The target is a lumazine-binding protein from Pseudomonadota. The site spans a helix near its N-terminus, where hydrophobic and acidic side chains mingle, and a neighboring strand.

Target sequence: MTSINEFELLYDIVQDYFDGLHYGDVEKLRSIFHADAFLKAPGSRRSLEQWLSAVASRPVPSQQGRSYDFKLLSIEVIKDQAMVKLECPLFEHRYIDFLGLLKEDGCWKIVTKMYTDLKAE

The binder is a nanobody, starting from this sequence: EVQLVESGGGVVQPGGSLRLSCAASGFTFSNHIMSWVRQAPGKGPEWVSWILQGGNQKFYADSVKGRFTISRDNSKNTLYLQMNSLRPEDTALYYCARDFGRRRRLILEYSSQGTLVTVSS

A model of the two together, with the target as the first chain:
């Protein structure tokens, strides 16, 4: 059973994630990820810092006039484990992100991101 | 200008049913988690139920679980609360709210008054 407190904490992280993507805010993104987190897709494995470097070097969605259209598609919380599924339209892509989170010392952090682009062939 | 307009309240006997509606305008409804909050006489606000952007996951306070059903119609920008097996302790002013609070006070999203539900013999 997801308590209102855990939902509130996780949704704050989800909102920070969306803001980090939309505004290109690398430090906000770094703050919600565990430093050892990896980002994965078929054929692709990136460390957090490799991904943040890519975020820092690409155009910023808000500055390109892109809409803020991110969505929380599902959330599951069991004790100190959480899995969220997100829809993240970025530029010409429509990503589905699966974020795995752990709660350690009262703090939720993203430890893994798996993703796919719904518009990729 | 964000507007949220609640309706459907009334006086019912214990065991009765009501369906509340919330008409939303001034924002992209489908991008936001929506929630119902109630405030009983002499008490502080209480989160009753919330629903993810796609309507696929719904959450309830323990006090209403099994009796209330939240739903949304994104094509009509409308949020609903079906309330069954009503009890006198469900008597309250009911508000809809955009998003789920981030440790902030409840956002009074331009709703003027809520909708009153009175459960009494």
């Amino acid at each position: 059973m997801t308590s209102i407190n855990e939902f509130e904490l996780l949704y704050d992280i989800v909102q920070d994630y969306f803001d980090g993507l939309h505004y290109g805010d690398v430090e906000k993104l770094r703050s919600i990820f565990h430093a050892d987190a990896f980002l994965k897709a078929p054929g692709s494995r990136r460390s957090l810092e490799q991904w943040l470097s890519a975020v820092a070097s690409r155009p910023v969605p808000s500055q390109q006039g892109r809409s803020y259209d991110f969505k929380l598609l599902s959330i599951e919380v069991i004790k100190d484990q959480a899995m969220v599924k997100l829809e993240c339209p970025l530029f010409e892509h429509r990503y589905i992100d699966f974020l795995g989170l752990l709660k350690e010392d009262g703090c939720w952090k993203i430890v893994t991101k798996m993703y796919t682009d719904l518009k990729a062939e | 200008e964000v507007q949220l307009v609640e309706s459907g309240g009334g006086v019912v006997q214990p065991g009765g049913s009501l369906r509340l509606s919330c008409a939303a305008s001034g924002f992209t409804f489908s991008n936001h988690i929506m929630s119902w909050v109630r405030q009983a006489p002499g008490k502080g606000p209480e989160w009753v139920s919330w629903i993810l952007q796609g309507g696929n996951q719904k959450f309830y306070a323990d006090s209403v679980k099994g009796r209330f059903t939240i739903s949304r119609d994104n094509s009509k920008n409308t949020l609903y609360l079906q309330m069954n097996s009503l009890r006198p302790e469900d008597t309250a002013l009911y508000y809809c709210a955009r998003d789920f609070g981030r440790r902030r006070r409840l956002i009074l999203e331009y709703s003027s008054q809520g909708t009153l539900v009175t459960v009494s013999s």

All structures and outcomes here are computed predictions, with no experiment behind them. Numbering is sequential along each chain rather than by an antibody scheme, and residues belong to the binder unless marked as the target's.

Initially, I33, W47, W50 and F100 lie against the target helix, L52 and F59 bridge helix and strand, and Q57 hydrogen-bonds to the backbone of target I75. Each round modifies the parent sequence, meaning the best design so far.

## Round 1

Q: Do I33→V, Q53→P and G54→D raise, lower or preserve predicted binding?

A: They raise it greatly, and the variant becomes the parent sequence. The shorter V33 keeps target Y11 but leaves target F7. P53 rests on target K71, as glutamine does, and adds target L72, while D54 only grazes target L73. Elsewhere, new hydrogen bonds join D99 to target Y11 and the R102 backbone to target D12. The binder may sit more snugly, but no single substitution can be credited.

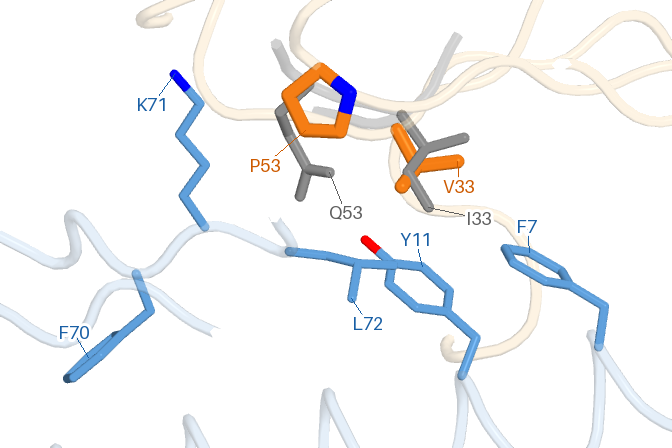
I33→V and Q53→P near target F7, Y11, K71 and L72, with old side chains gray, new ones orange and target residues blue. In every panel, a dashed line is a polar contact in that particular model; the text follows the consensus of the predictions, so the two can differ.

## Round 2

Q: True or false: a variant with V33→F, P53→I and F100→H binds about as well as the parent sequence?

A: False; predicted binding is far worse. No reliable complex emerges, so the new contacts are unknown. Phenylalanine may crowd the place where V33 meets target Y11, although either other substitution could contribute.

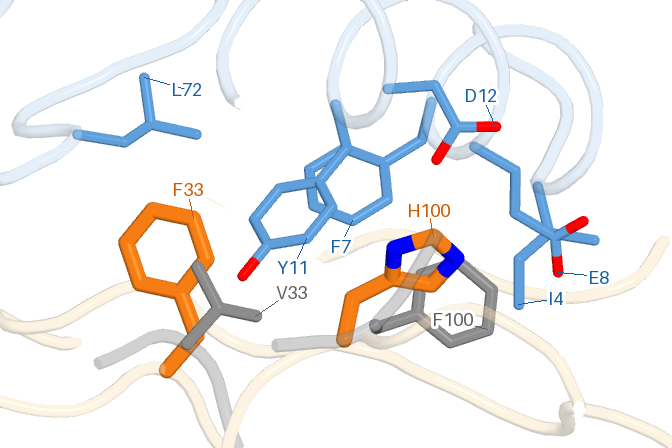
F100→H and V33→F near target I4, F7, E8 and Y11.

## Round 3

Q: Do V33→T and F100→W hurt binding?

A: No, predicted binding is essentially unchanged, and the parent sequence stays. Threonine, similar to valine in shape, still touches target Y11. W100 gains a hydrogen bond to target E8 but gives up phenylalanine's packing on target I4 and F7, while W50 shifts from target I4 to Y11. Gains and losses may cancel.

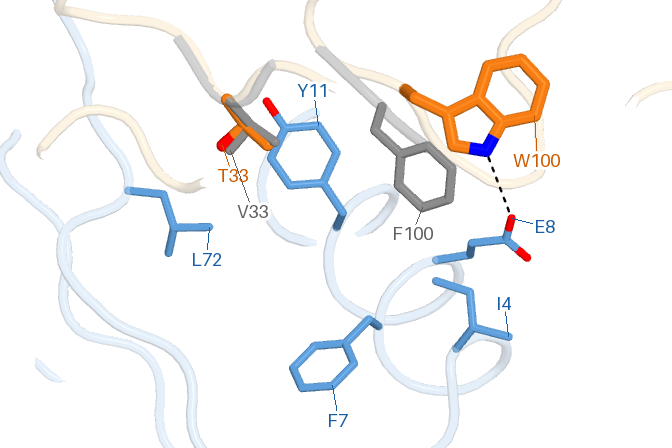
F100→W and V33→T near target I4, F7, E8 and Y11.

## Round 4

Q: How do Q57→L and F100→W alter the interaction?

A: The predicted interaction is sharply diminished, and the binder has no dependable placement. Since W100 is tolerated in round 3, suspicion falls on L57, whose side chain cannot replace glutamine's hydrogen bond to the backbone of target I75.

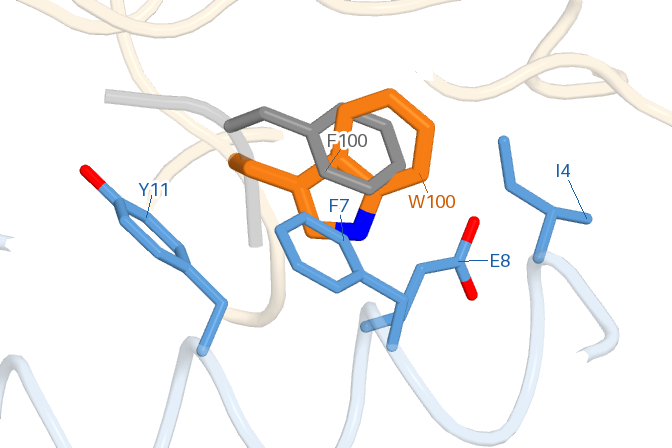
F100→W near target I4, F7, E8 and Y11.

## Round 5

Q: Are L52→S and N56→M harmful or helpful to the complex?

A: Very harmful, by prediction. L52 nestles against target F7, L72 and S74, whereas serine merely brushes target L72 and L73. M56 loses asparagine's faint touch on target L73. W50 picks up target L72 and I75, apparently too little to replace leucine's hydrophobic bulk.

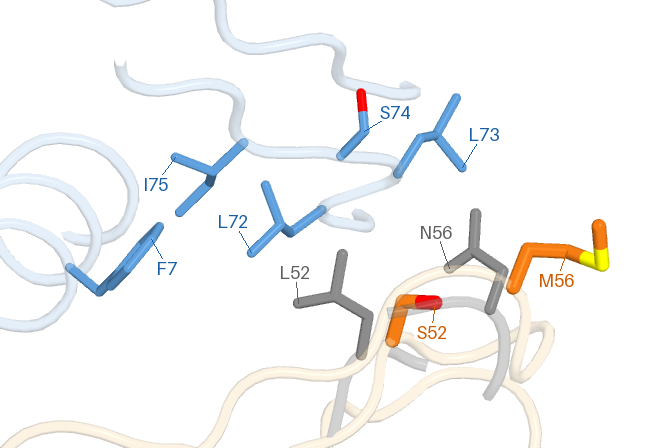
L52→S and N56→M near target F7, L72, L73 and S74.

## Round 6

Q: Do D54→I and D99→Q raise, lower or preserve predicted binding?

A: They preserve it, and the parent sequence is kept. Position 54 remains peripheral, skimming target K71 as well as L73. Q99 loses aspartate's packing and hydrogen bond with target Y11, suggesting that these are dispensable here.

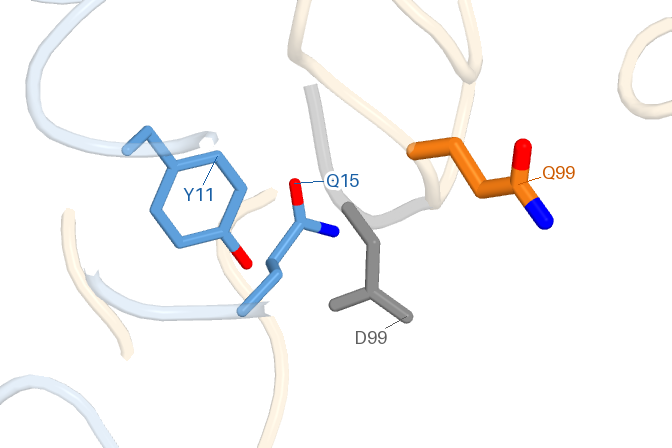
D99→Q near target Y11 and Q15.

## Round 7

Q: True or false: V33→Y, Q57→L and F59→Y leave binding about equal?

A: False; the variant is predicted to bind far worse, with no trustworthy arrangement. It repeats two suspects, a ring at 33 and leucine at 57, and adds a hydroxyl where F59 meets target T2, F7 and I75. Their effects cannot be separated.

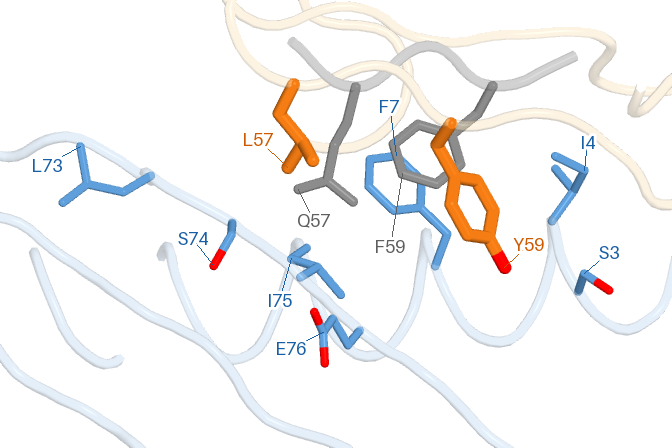
F59→Y and Q57→L near target F7, S74 and I75.

## Round 8

Q: Do F100→G and R103→K hurt binding?

A: No, they help predicted binding greatly, and both enter the parent sequence. Phenylalanine's packing on target I4, F7 and E8 gives way to a hydrogen bond from the G100 backbone to target Q15. W50 now hydrogen-bonds to target E8 and leans on target Y11, and V33 reaches target L72. Removing the ring plausibly lets these neighbors settle closer. Neither residue at 103 makes a lasting contact, though an indirect effect remains possible.

In this design, salt bridges also link D54 to target K71, and R104 to target D16 and D19.

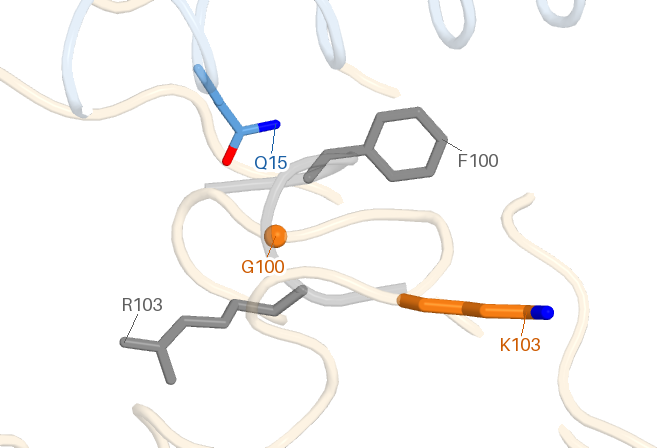
F100→G and R103→K with target Q15, the old binder superimposed on the new pose.

## Round 9

Q: How do L52→I, G100→E and R104→V alter the interaction?

A: The modelled interaction is greatly diminished. Isoleucine branches nearer the backbone than leucine; it loses target F7 and only skims the strand. E100 still hydrogen-bonds to target Q15, but uncharged V104 forfeits arginine's salt bridges. The D54 bridge to target K71 also disappears. Poorer fit and lost charge pairing probably both matter.

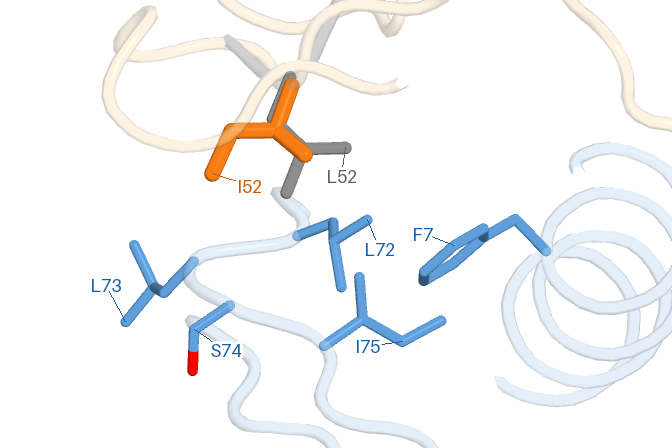
L52→I near target F7, L72, L73 and S74.

## Round 10

Q: Are F59→T, D99→M and R105→L harmful or helpful?

A: They are predicted to be very harmful. Small T59 loses target F7 and I75 and scarcely reaches target T2. M99 trades a hydrogen bond to target Y11 for packing on target F7 and Y11, and W50 loses target E8. Position 105 has no steady contact either way. The missing ring at 59 is a plausible cause.

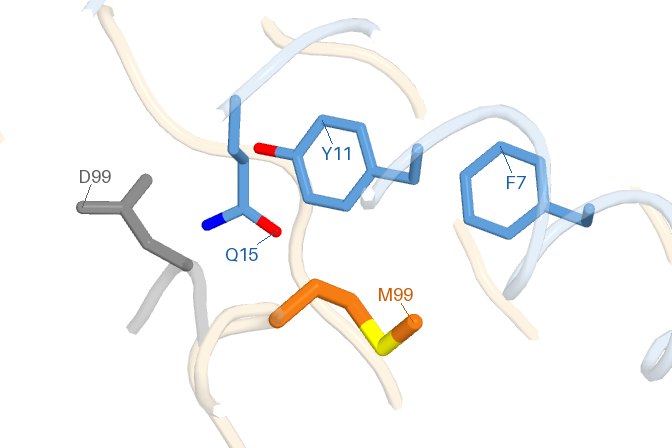
D99→M near target F7, Y11 and Q15.

## Round 11

Q: Do P53→V, D54→Q and F59→V raise, lower or preserve predicted binding?

A: They lower it substantially. V53 only brushes the strand that proline rests on, neutral Q54 loses the salt bridge to target K71, and V59 touches target I4 and F7 but leaves target T2 and I75. N31 gains a hydrogen bond to target K71, yet the hold on the strand seems looser.

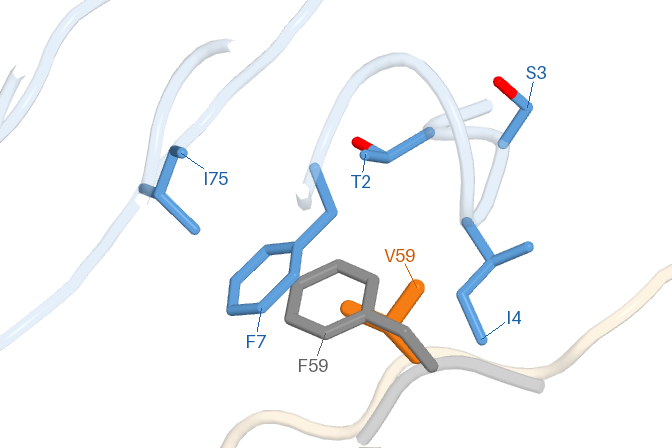
F59→V near target T2, I4, F7 and I75.

## Round 12

Q: True or false: the variant with P53→Y and D99→I roughly matches the parent sequence?

A: False; computed binding is far worse, and no credible pose results. Losing D99's hydrogen bond is tolerated in round 6, so tyrosine's bulk beside target K71 and L72, or isoleucine's shape at 99, may be responsible.

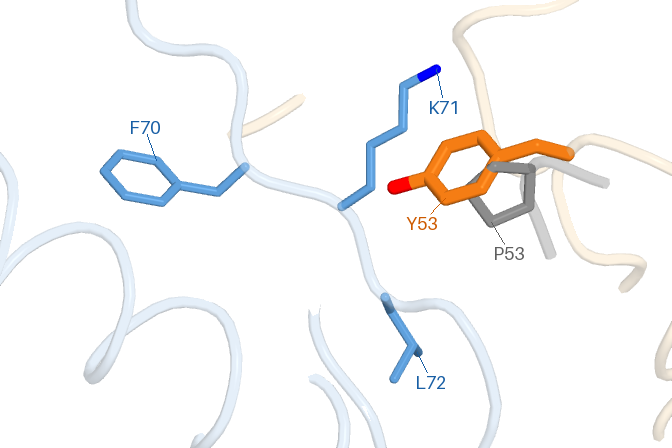
P53→Y near target F70, K71 and L72.

## Round 13

Q: Do L52→Q and R104→N hurt binding?

A: Yes, predicted binding suffers badly, and the binder's position is uncertain. Glutamine brings a polar amide to a spot facing target F7 and L72, while asparagine lacks arginine's reach and charge for target D16 and D19. Either could explain the loss.

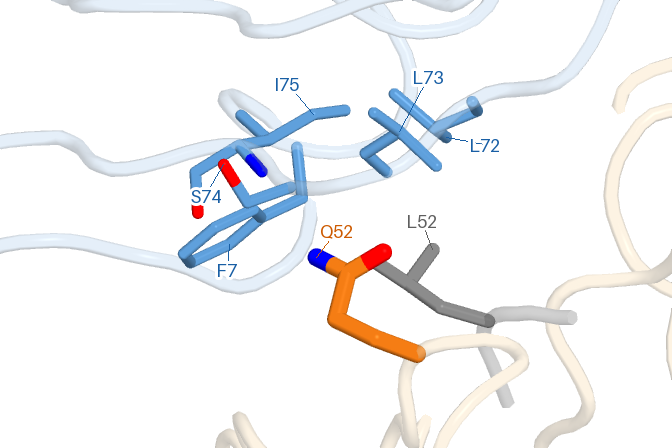
L52→Q near target F7, L72 and S74.

## Round 14

Q: How do V33→Y and F59→W alter the interaction?

A: It is predicted to be much weaker, with no reliable structure to inspect. Both substitutions enlarge side chains already in contact, V33 with target Y11 and L72 and F59 with target T2, F7 and I75, so crowding is a reasonable guess.

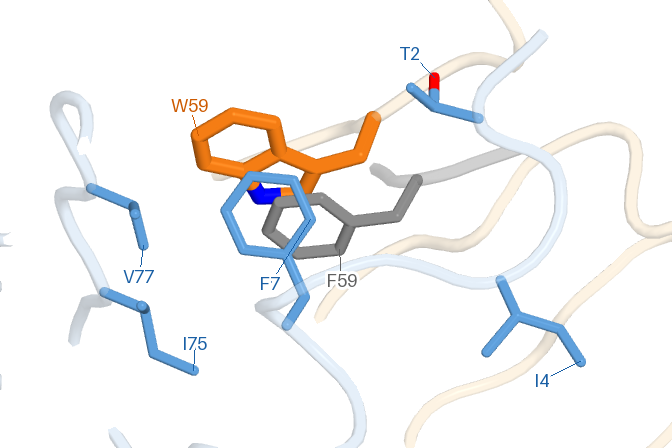
F59→W near target T2, I4, F7 and I75.

## Round 15

Q: Are V33→D, F59→L and R104→K harmful or helpful?

A: Strongly harmful in the prediction, which yields no convincing complex. Aspartate may bury a charge beside target Y11 and L72, leucine lacks the flat ring, and lysine keeps the charge but has a shorter reach. The blame cannot be apportioned.

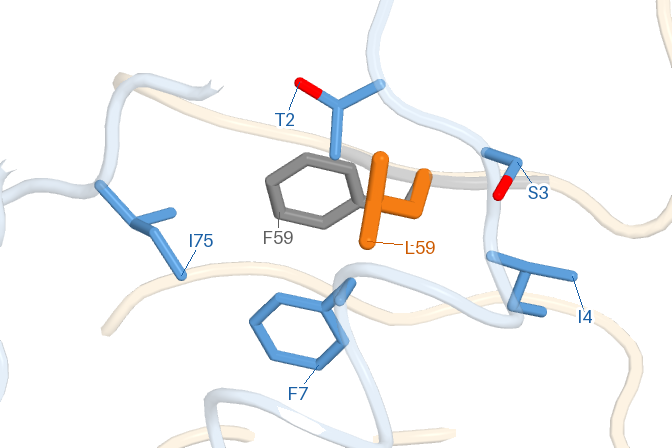
F59→L near target T2, F7 and I75, the variant superimposed on the earlier design's pose.

## Round 16

Q: Do P53→M, F59→Y and R105→N raise, lower or preserve predicted binding?

A: They lower it greatly. M53 retains target K71 and L72, and position 105 still makes no stable contact, but Y59 loses target I75. V33 also leaves target L72, and the D54 salt bridge breaks. The added hydroxyl or the loss of proline's rigidity may unsettle the fit.

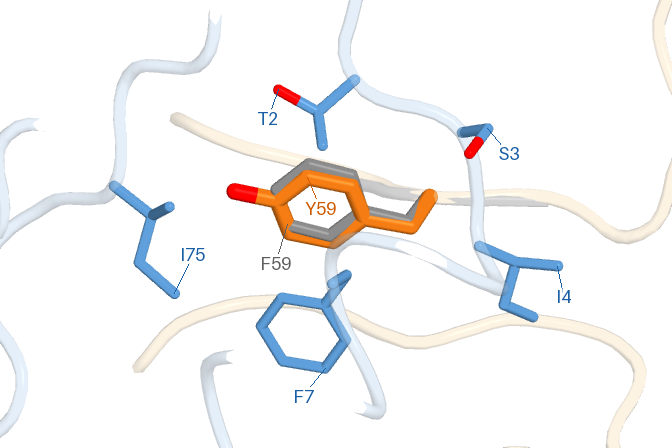
F59→Y near target T2, F7 and I75.

## Round 17

Q: True or false: V33→I and G100→F leave binding about equal?

A: False; predicted binding is far worse. Both restore starting residues. I33 exchanges target L72 for F7, and F100 regains target I4, F7 and E8 in place of the bond to target Q15. W50 loses target E8 and Y11, supporting the idea that bulk here displaces it.

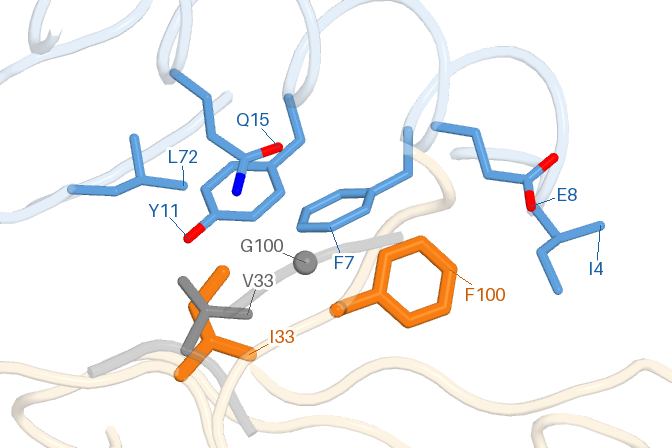
V33→I and G100→F near target F7, E8, Y11 and Q15.

## What the predictions favor

The best design comes from round 8 and carries I33→V, Q53→P, G54→D, F100→G and R103→K.

Final sequence: EVQLVESGGGVVQPGGSLRLSCAASGFTFSNHVMSWVRQAPGKGPEWVSWILPDGNQKFYADSVKGRFTISRDNSKNTLYLQMNSLRPEDTALYYCARDGGRKRRLILEYSSQGTLVTVSS

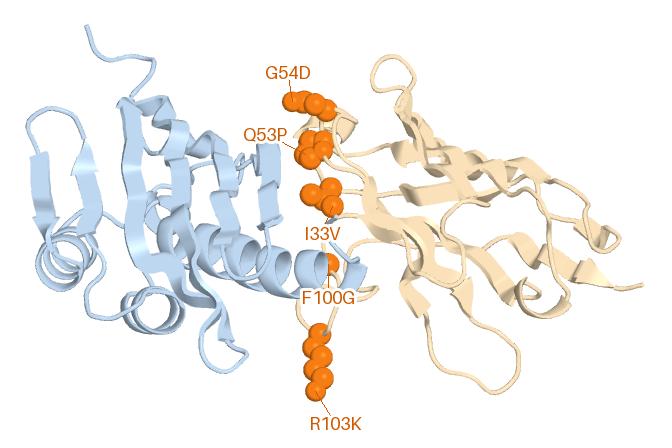
The whole final complex, with the target pale blue, the binder pale orange and side chains that differ from the start as orange spheres.

The predictions favor a closely fitted hydrophobic center over target F7, Y11, L72 and I75: compact V33, aromatic W50, leucine at 52, proline at 53 and phenylalanine at 59. Around it, they favor hydrogen bonds from Q57 to the target I75 backbone, W50 to target E8 and the backbone of a glycine at 100 to target Q15. Charges pair at the edges, R104 with target D16 and D19 and D54 with target K71, although D54 and D99 appear replaceable in an earlier parent sequence.

They disfavor variants with a ring or charge at 33, a polar or differently branched residue at 52, leucine at 57, or replacements for P53, F59 or R104. Because every round combines substitutions, these preferences for individual positions remain inferences.